Swapping residues in a minibinder against a carboxymuconolactone decarboxylase family protein

The target was a carboxymuconolactone decarboxylase family protein from Nocardioides.

Target sequence: MSGKQRLSFEDVDPTGFEAVKGLERCVRTGGIEPRLLELVRVRASQINGCAYCLDMHNRDARTHGEDQRRLDILPAWRDVPDMFSGREQAALALTEALTRISDEGVSDRVWEDVAMHFHEKQIVRLVLAVATINVWNRVTVSFRQQLPDRA

Starting minibinder sequence: QKSGFYASFFFKQFQKILDDQEEDYQIILANAEEDGWSEEELAEMLEDLKAYYANLFAELEAKAAQ

The two are predicted to dock like this:
Amino acid sequence: MSGKQRLSFEDVDPTGFEAVKGLERCVRTGGIEPRLLELVRVRASQINGCAYCLDMHNRDARTHGEDQRRLDILPAWRDVPDMFSGREQAALALTEALTRISDEGVSDRVWEDVAMHFHEKQIVRLVLAVATINVWNRVTVSFRQQLPDRA
Amino acid sequence: QKSGFYASFFFKQFQKILDDQEEDYQIILANAEEDGWSEEELAEMLEDLKAYYANLFAELEAKAAQ
């Protein structure tokens, strides 16, 4: 049995909740393909250990047609480069760098790979997508958001 | 088991979700035009929008059933 939920984000600070929803809206409408966004969200959530976000985004990825084996292997994507496109690999490397930002920030190599596969507006939206899921991961883990009664 | 207050509360939440969905739809159309998205890219974004809001409606419905 997971620990009791500590706080309801929306009930306690609806203004703050709406601000994060605004970031999410910008990401959702920004033109990065949804299947790639779900890979970004799952990968960040794996690194940050957010069970609620993992449950949601693995399910959402499958709804968008993502392959279960790719999701199972995702933490080890570097070891199987032929399973992920160059565009996906660039986005995943950026996701890891931004999520673990204190390690070495965003190296020139990571940036150059991203710039090869994304134009400027897409790069901004991809960075924003990673930042936004990291916000959700942090508040969700802090408040111990309970998993829904389903799977 | 719900009071009239709860019914009014869920109706307001439902309307907010509908309003947000319409706003996102218009933003997607504007971005598609401004950025020159292909028909396939636009279709994918609209399918995602539909799926996202379907999940929000399902979550609201589940909350109302509790």

All the complexes described here were computer models, and every binding outcome was predicted from them rather than measured.

1. The first design combined I27L, E34I and E59K. In the binder's first helix, Ile27 had rested against target Arg25 and Thr29, and Glu34 had grazed target Lys121. Glu59, in the second helix, had no lasting contact. Predicted affinity fell sharply, so the starting sequence remained the best design so far. The variant could not be placed reliably on the target, leaving no contacts to explain the loss.

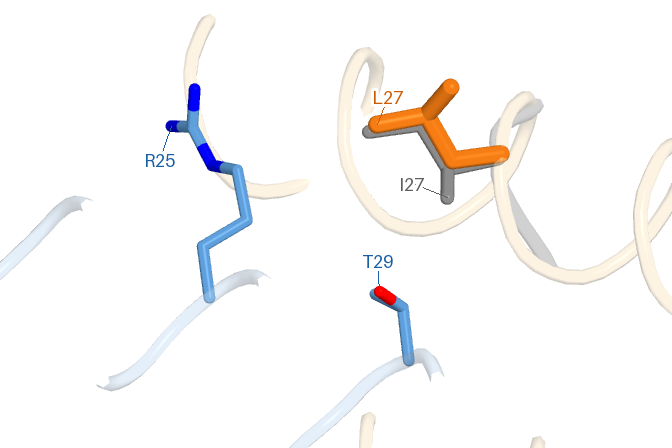
I27L overlaid on the earlier design's pose, with the old side chain in gray, the new one in orange, and target Arg25 and Thr29 in blue. In every panel, a dashed line is a polar contact in that particular model; the text follows the consensus of the predictions, so the two can differ.

2. Next came I27Q, W37D and M45Y. Ile27 had lain against target Arg25 and Thr29, the binder's loop residue Trp37 against target Gly30 and Gly31, and second-helix Met45 against target Thr29 and Gly31. Predicted binding was weaker, and the swaps were dropped. Tyr45 covered target residues Gly31 to Pro34 and hydrogen-bonded to the backbone there, but Gln27 kept only Thr29, Asp37 made no stable contact, and binder Asp35 lost its salt bridge to target Lys121. These losses probably outweighed whatever the tyrosine added.

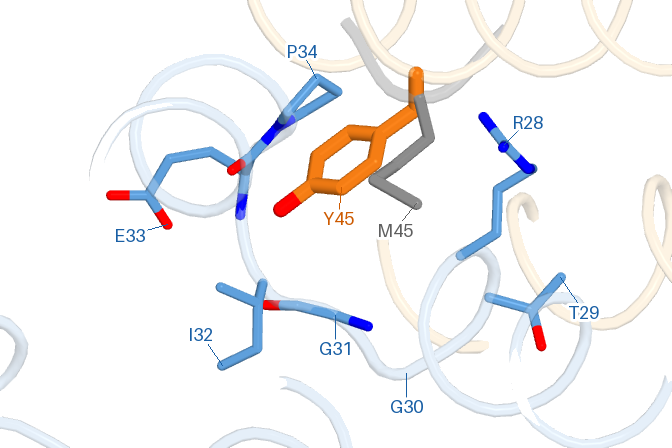
M45Y beside the target stretch from Arg28 to Pro34.

3. D20E, N31F and E34F all altered the first helix. Asp20 had formed a salt bridge with target Arg25, Asn31 had hydrogen-bonded to the backbone of target Thr29, and Glu34 had brushed target Lys121. The result was a large predicted loss relative to the starting design, which was retained. No dependable binding arrangement emerged. Phenylalanine cannot replace the hydrogen bond of Asn31, a plausible cause, although any of the swaps could have contributed.

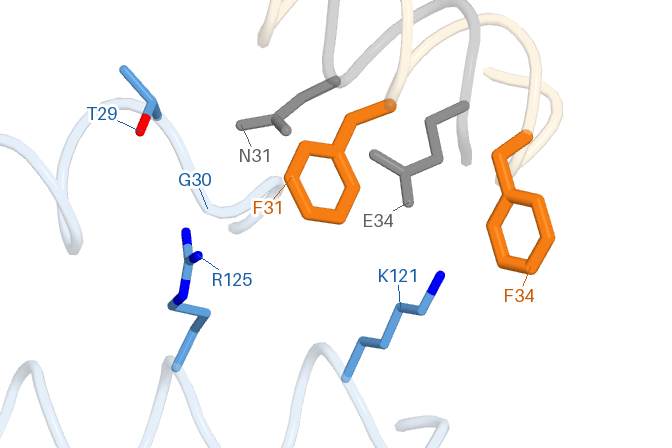
N31F and E34F near target Thr29, Gly30, Lys121 and Arg125.

4. This design carried K16L, N31S and L49Y. In the first helix, Lys16 had paired with target Glu18 and Asn31 had bonded to the target backbone at Thr29, while second-helix Leu49 had just reached target Arg28. The set was expected to reduce affinity greatly and was discarded. The binder's position became uncertain. Leucine cannot form a salt bridge and serine may be too short for the backbone bond, but these effects could not be separated from that of the bulkier Tyr49.

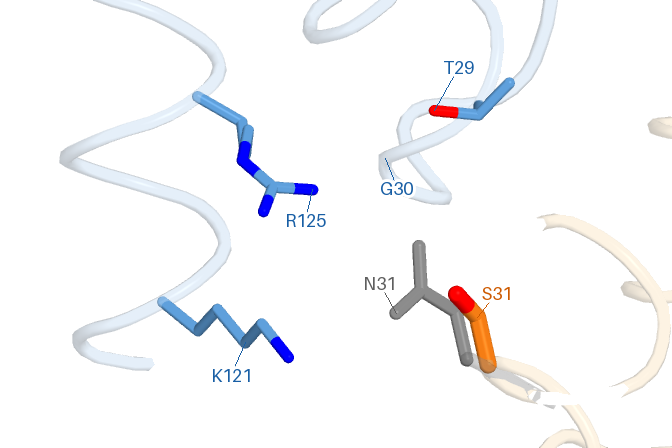
N31S laid onto the earlier pose, with target Thr29, Gly30, Lys121 and Arg125.

5. The single swap E44A shortened a second-helix glutamate that had leaned on target Pro34. Predicted affinity was essentially unchanged, and the starting sequence stayed the best design so far. Ala44 hardly reached the proline, suggesting that neither this contact nor the negative charge contributed much.

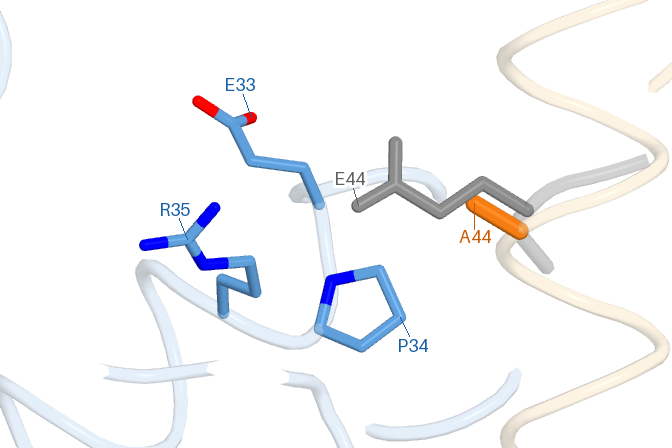
E44A alongside target Glu33, Pro34 and Arg35.

6. One turn further along the second helix, D48S replaced an aspartate that had sat against target Pro34 and hydrogen-bonded to target His64. Predicted affinity rose, and this became the best design so far. Ser48 preserved both interactions, and binder Asp20 gained a backbone hydrogen bond with target Arg25. A neutral hydroxyl costs less to pull out of water than a carboxylate, so serine may have made the same contacts more cheaply.

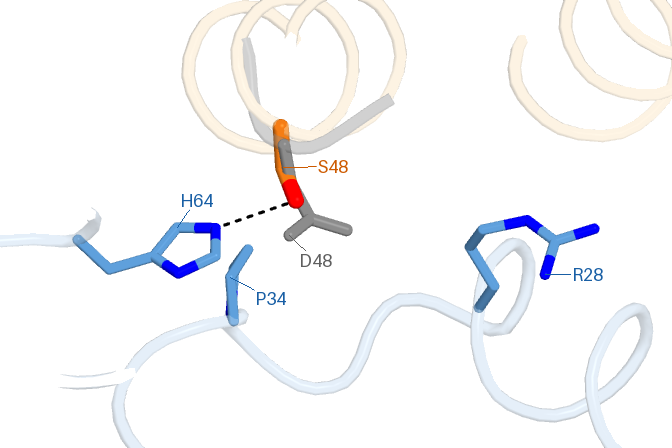
D48S with target Arg28, Pro34 and His64.

7. With Ser48 in place, M45R changed a methionine that now touched target Thr29, Gly31 and Pro34. Predicted binding was about as strong as before, and the swap was not kept. Arg45 hydrogen-bonded to the backbone of target Gly31 and lay against target Glu33. Binder Lys16 gained a salt bridge to target Glu18 and binder Leu49 settled against target Arg28, while binder Trp37 lost target Gly30. The new contacts apparently balanced the old.

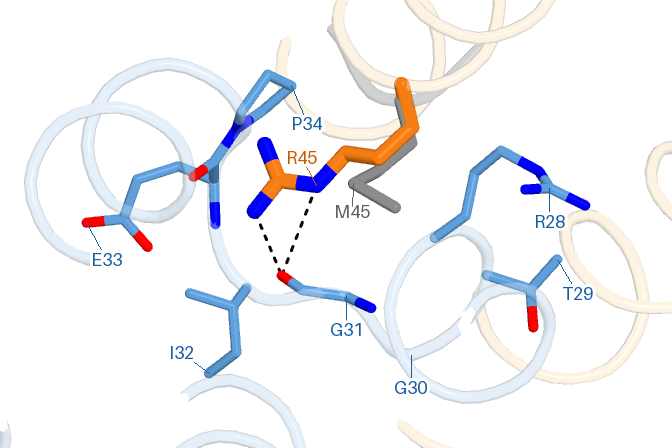
M45R next to target residues Arg28 through Pro34.

8. D20N, E34I and S48D were tried together. In the best design so far, Asp20 had a salt bridge and a backbone hydrogen bond with target Arg25, Glu34 paired with target Lys121, and Ser48 engaged target Pro34 and His64. Predicted affinity dropped steeply, and none of the swaps was retained. The model gave no trustworthy placement. Removing two charges used in salt bridges probably compounded the cost of undoing D48S.

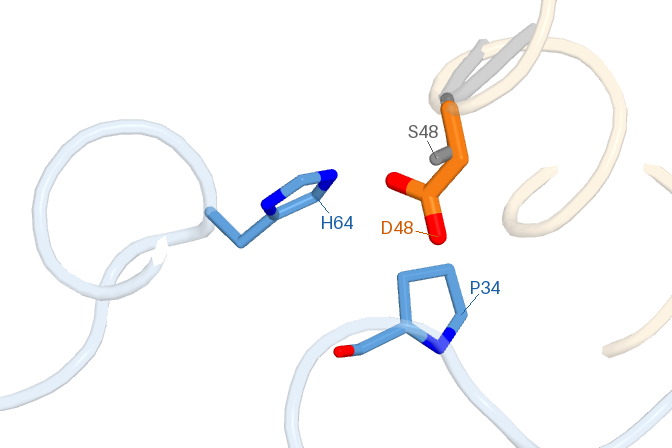
S48D superimposed on the earlier pose, beside target Pro34 and His64.

9. W37E changed only the loop tryptophan, which had covered target Gly30 and Gly31. Predicted binding was far weaker, so Trp37 stayed. Glu37 made only glancing contact with Gly31, binder Asp20 lost its backbone hydrogen bond with target Arg25, and binder Met45 came away from target Thr29. Glycines leave the backbone exposed, and a broad, flat ring likely fitted that surface much better than a flexible, charged side chain.

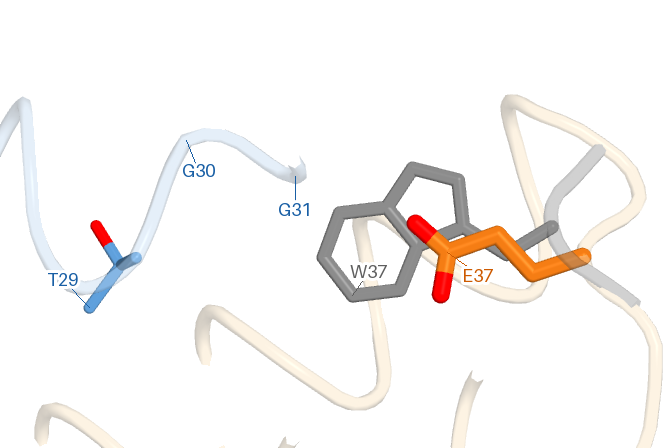
W37E facing target Thr29, Gly30 and Gly31.

10. N31D exchanged an amide for a carboxylate where the binder had hydrogen-bonded to the backbone of target Thr29. This swap was expected to reduce affinity severely and was rejected. No reliable complex was obtained. Aspartate matches asparagine in size, but its charged side chain cannot donate a hydrogen bond, which suggested that the site needed a donor, tolerated negative charge poorly, or both.

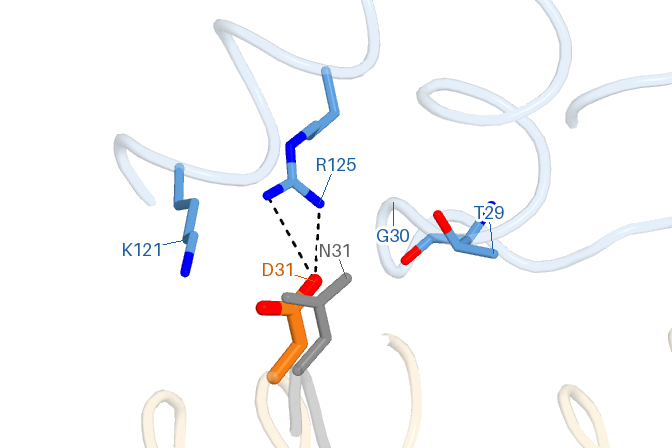
N31D among target Thr29, Gly30, Lys121 and Arg125.

11. Another design brought together N31W, E44Y and Y52D. Asn31 had bonded to the target backbone at Thr29, Glu44 had touched target Pro34, and second-helix Tyr52 had both lain along and hydrogen-bonded to target Arg28. A large predicted loss followed, leaving the D48S design in place. The binder found no well-defined position. Losing Asn31 may have been enough, as in design 10, so the separate importance of Tyr52 remained unknown.

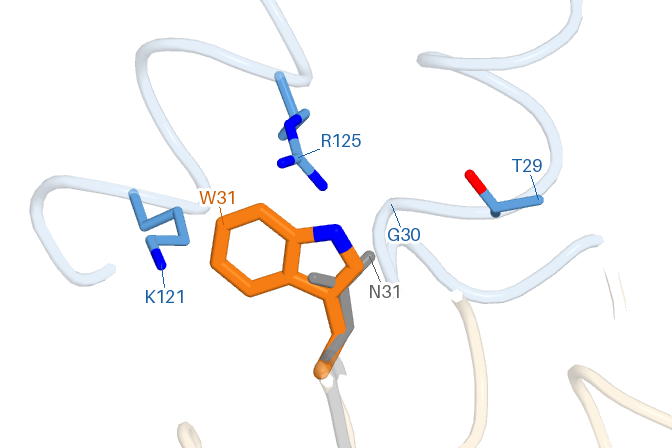
N31W placed on the earlier pose, near target Thr29, Gly30, Lys121 and Arg125.

12. S48V put a branched, nonpolar side chain where serine had contacted target Pro34 and hydrogen-bonded to target His64. Predicted affinity fell, and Ser48 was kept. Val48 touched both residues but made no hydrogen bond, and binder Lys16 ended up close to the like charge of target Lys21. Together with design 6, this suggested that position 48 was best served by a small, uncharged residue able to bond to the histidine.

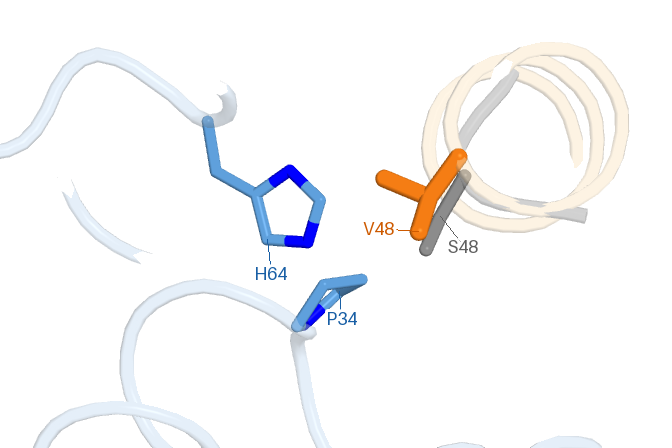
S48V shown with target Pro34 and His64.

13. The next swaps were D20S, W37Y and M45I. Asp20 had held target Arg25 by a salt bridge and a backbone hydrogen bond, Trp37 had spanned target Gly30 and Gly31, and Met45 had reached target Thr29, Gly31 and Pro34. Predicted binding was much weaker, and the design was set aside. Ser20 made only a hydrogen bond to Arg25. Tyr37 bonded to the backbone of both glycines but rested only on Gly31, as did Ile45. Hydrogen bonds seemingly could not make up for the lost charge pairing and reduced packing, though no single swap could be blamed.

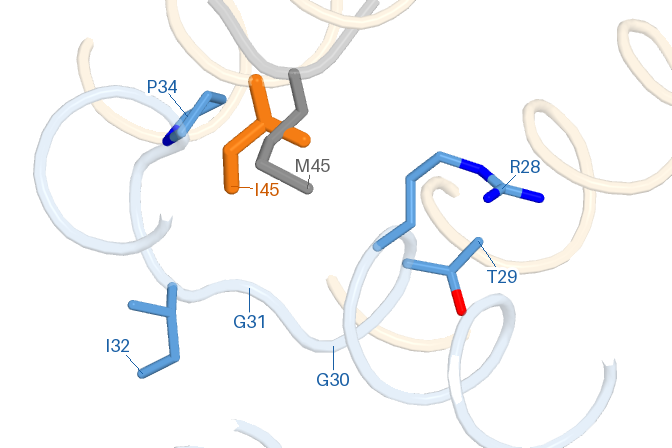
M45I with target Arg28 to Ile32 and Pro34.

14. Q1N, E41N and A51Y changed the binder's first residue and two second-helix positions, none of which had consistently touched the target. The combination was expected to enhance affinity, and all three joined D48S in the best design so far. Tyr51 lay against target Asp60, Thr63 and His64, hydrogen-bonding to the first two, while Asn1 and Asn41 had no regular partner. Binder Lys16 gained a salt bridge to target Glu18 and binder Tyr52 a hydrogen bond to target Glu24, whereas binder Glu44 lost its packing against target Pro34. The longer reach of Tyr51 offered the likeliest explanation, but that swap was never tested alone.

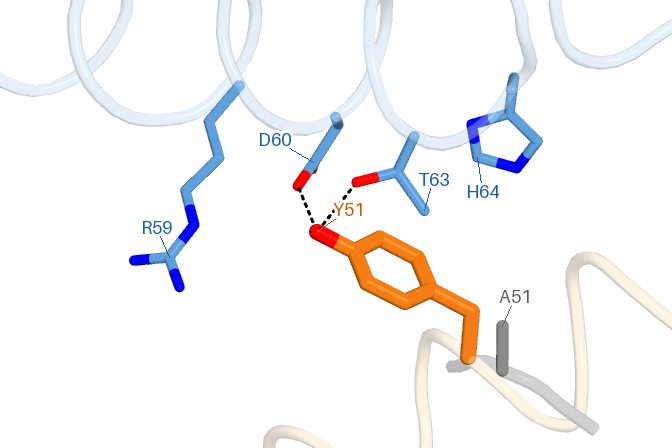
A51Y opposite target Arg59, Asp60, Thr63 and His64.

15. L56E introduced a charge at a second-helix leucine that had lacked a stable target contact. Predicted affinity held roughly level, so the swap was not adopted. Glu56 formed a salt bridge with target Lys21, and binder Lys63 formed one with target Glu10, while binder Tyr51 lost its hydrogen bond to target Thr63. Salt bridges often barely repay the cost of shedding water, which may have been the case here.

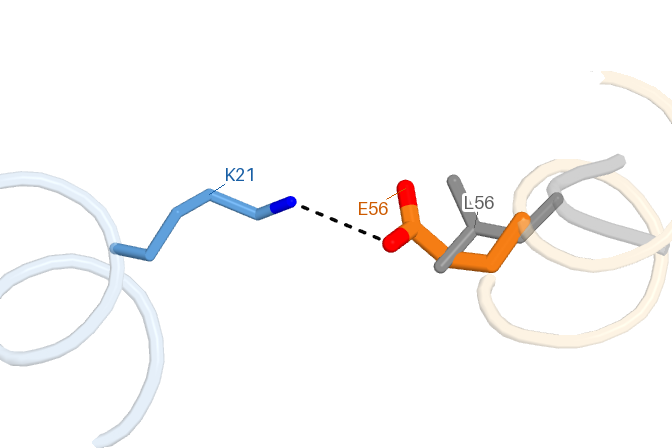
L56E and target Lys21.

16. A30K, M45N and N55K followed. First-helix Ala30 had no regular partner, Met45 had touched target Thr29, Gly31 and Pro34, and second-helix Asn55 had only skimmed target Asp60. They gave a predicted gain and were carried forward in the new best design so far. Lys55 formed a salt bridge with Asp60, Asn45 kept only Pro34, and Lys30 made no lasting contact. Binder Asn41 now bonded to the target backbone at Gly31, although binder Tyr51 and Tyr52 lost their hydrogen bonds to target Thr63 and Glu24, respectively. The new charge pair and backbone bond may both have helped, but the credit could not be divided.

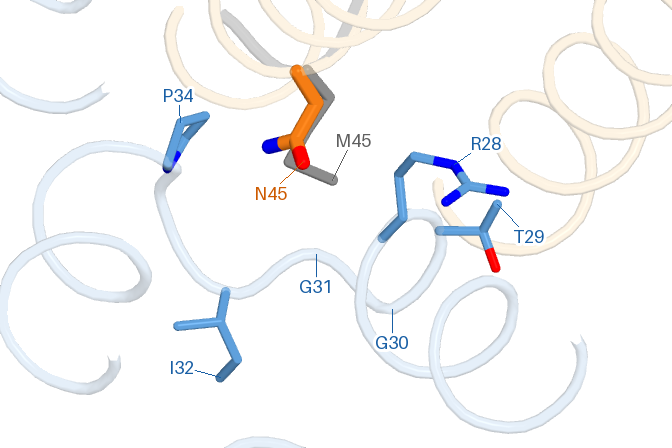
M45N beside target residues including Thr29, Gly31 and Pro34.

17. This design combined E22A, I27T and L56E. Ile27 had rested on target Arg25 and Thr29, while neither first-helix Glu22 nor Leu56 had a persistent contact. There was no clear predicted gain or loss, and design 16 was retained. Thr27 touched only Thr29, Glu56 again paired with target Lys21, and Ala22 remained unengaged. Binder Asp20 and Asp24 gained packing against Arg25, while binder Glu23 lost it and Asp20 lost its backbone bond. This rearrangement may have offset the smaller side chain at position 27.

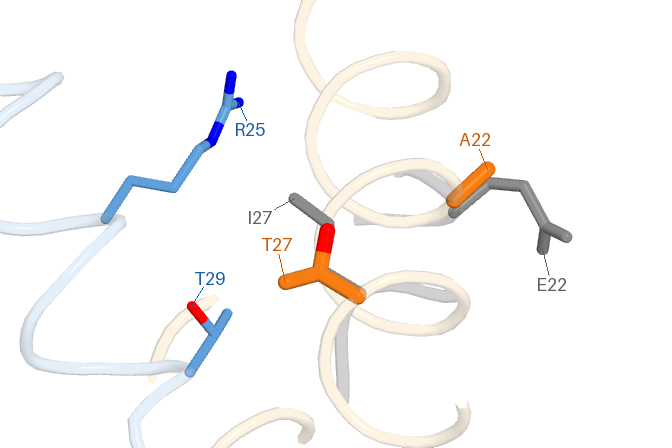
I27T and E22A, with target Arg25 and Thr29.

18. I27T was then grouped with Q13E and E44A. Ile27 had contacted target Arg25 and Thr29, first-helix Gln13 had no steady partner, and Glu44 had lightly brushed target Glu33 and Pro34. Predicted binding hardly moved, and these swaps were also left out. Thr27 kept only Thr29, with the same rearrangement around Arg25 as in design 17. Ala44 sat against Pro34, and Glu13 found no partner. Threonine thus appeared acceptable at position 27, perhaps because it branches next to the backbone as isoleucine does.

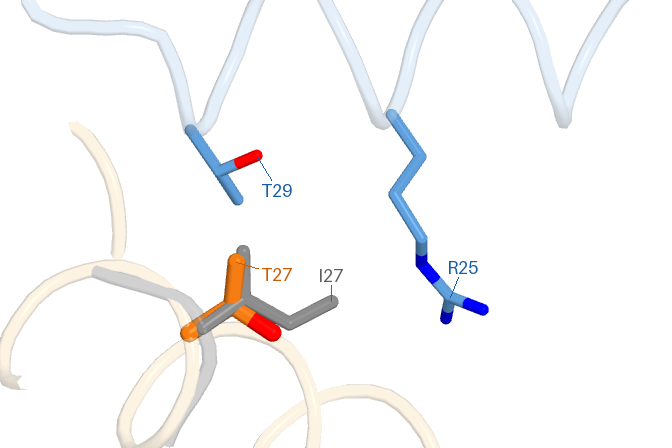
I27T next to target Arg25 and Thr29.

19. D20F was combined with I27T and E44A. Asp20 had made its salt bridge and backbone hydrogen bond with target Arg25, Ile27 had lain on target Arg25 and Thr29, and Glu44 had grazed target Glu33 and Pro34. Predicted affinity fell far below that of design 16, and the swaps were discarded. The binder could not be positioned with any certainty. Since the other two swaps had been tolerated in design 18, the likely cause was D20F, which replaced a charged partner of Arg25 with a bulky, nonpolar ring.

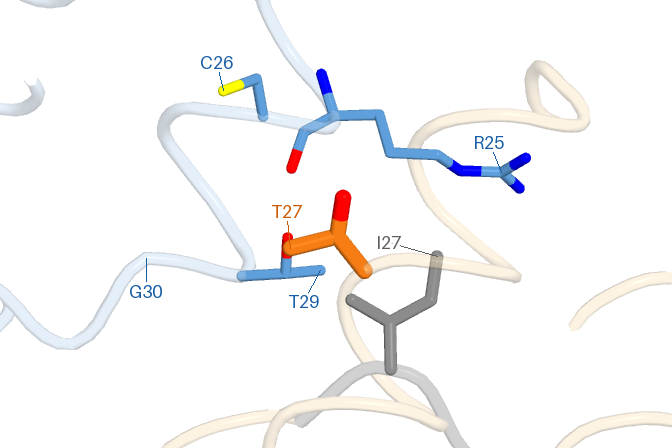
I27T overlaid on the earlier pose, with target Arg25, Cys26, Thr29 and Gly30.

The best design overall was design 16, carrying Q1N, A30K, E41N, M45N, D48S, A51Y and N55K. Its interface was modeled with confidence, and its predicted binding was far stronger than that of the starting design.

Final sequence: NKSGFYASFFFKQFQKILDDQEEDYQIILKNAEEDGWSEENLAENLESLKYYYAKLFAELEAKAAQ

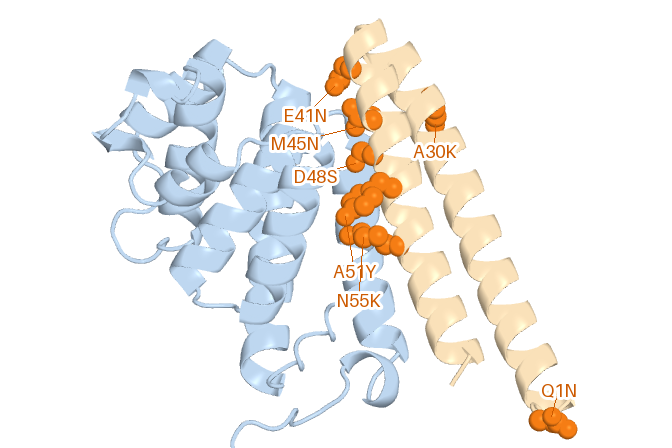
The whole final complex, with the target in pale blue, the binder in pale orange, and side chains that differ from the start as orange spheres.

The predictions favored a first helix that met target Arg25 and Arg28 with acidic side chains: Asp20, Glu23 and Asp24. Binder Ile27 and Ile28 covered target Thr29, and binder Lys16 and Asp35 added flanking salt bridges to target Glu18 and Lys121. The clearest preferences, each supported by a single swap, were for the neutral amide of binder Asn31 at the target's Thr29 backbone and the broad ring of binder Trp37 over target Gly30 and Gly31.

On the second helix, they favored a small, neutral hydrogen-bonding residue, Ser48, beside target Pro34 and His64. Support for an aromatic Tyr51 against target Asp60, Thr63 and His64, a positive Lys55 facing Asp60, and Asn41 at the target's Gly31 backbone came only from combined swaps. Binder Leu49 and Tyr52 completed the packing on target Arg28. Binder positions 44 and 45 were more permissive, and threonine seemed tolerable at 27.

The predictions argued against acidic residues at binder positions 31, 37 and 48, and against valine at 48. Every design that replaced Asp20 also showed a large predicted loss, although always alongside other swaps. Extra salt bridges, such as that from binder Glu56 to target Lys21, did not by themselves raise predicted affinity.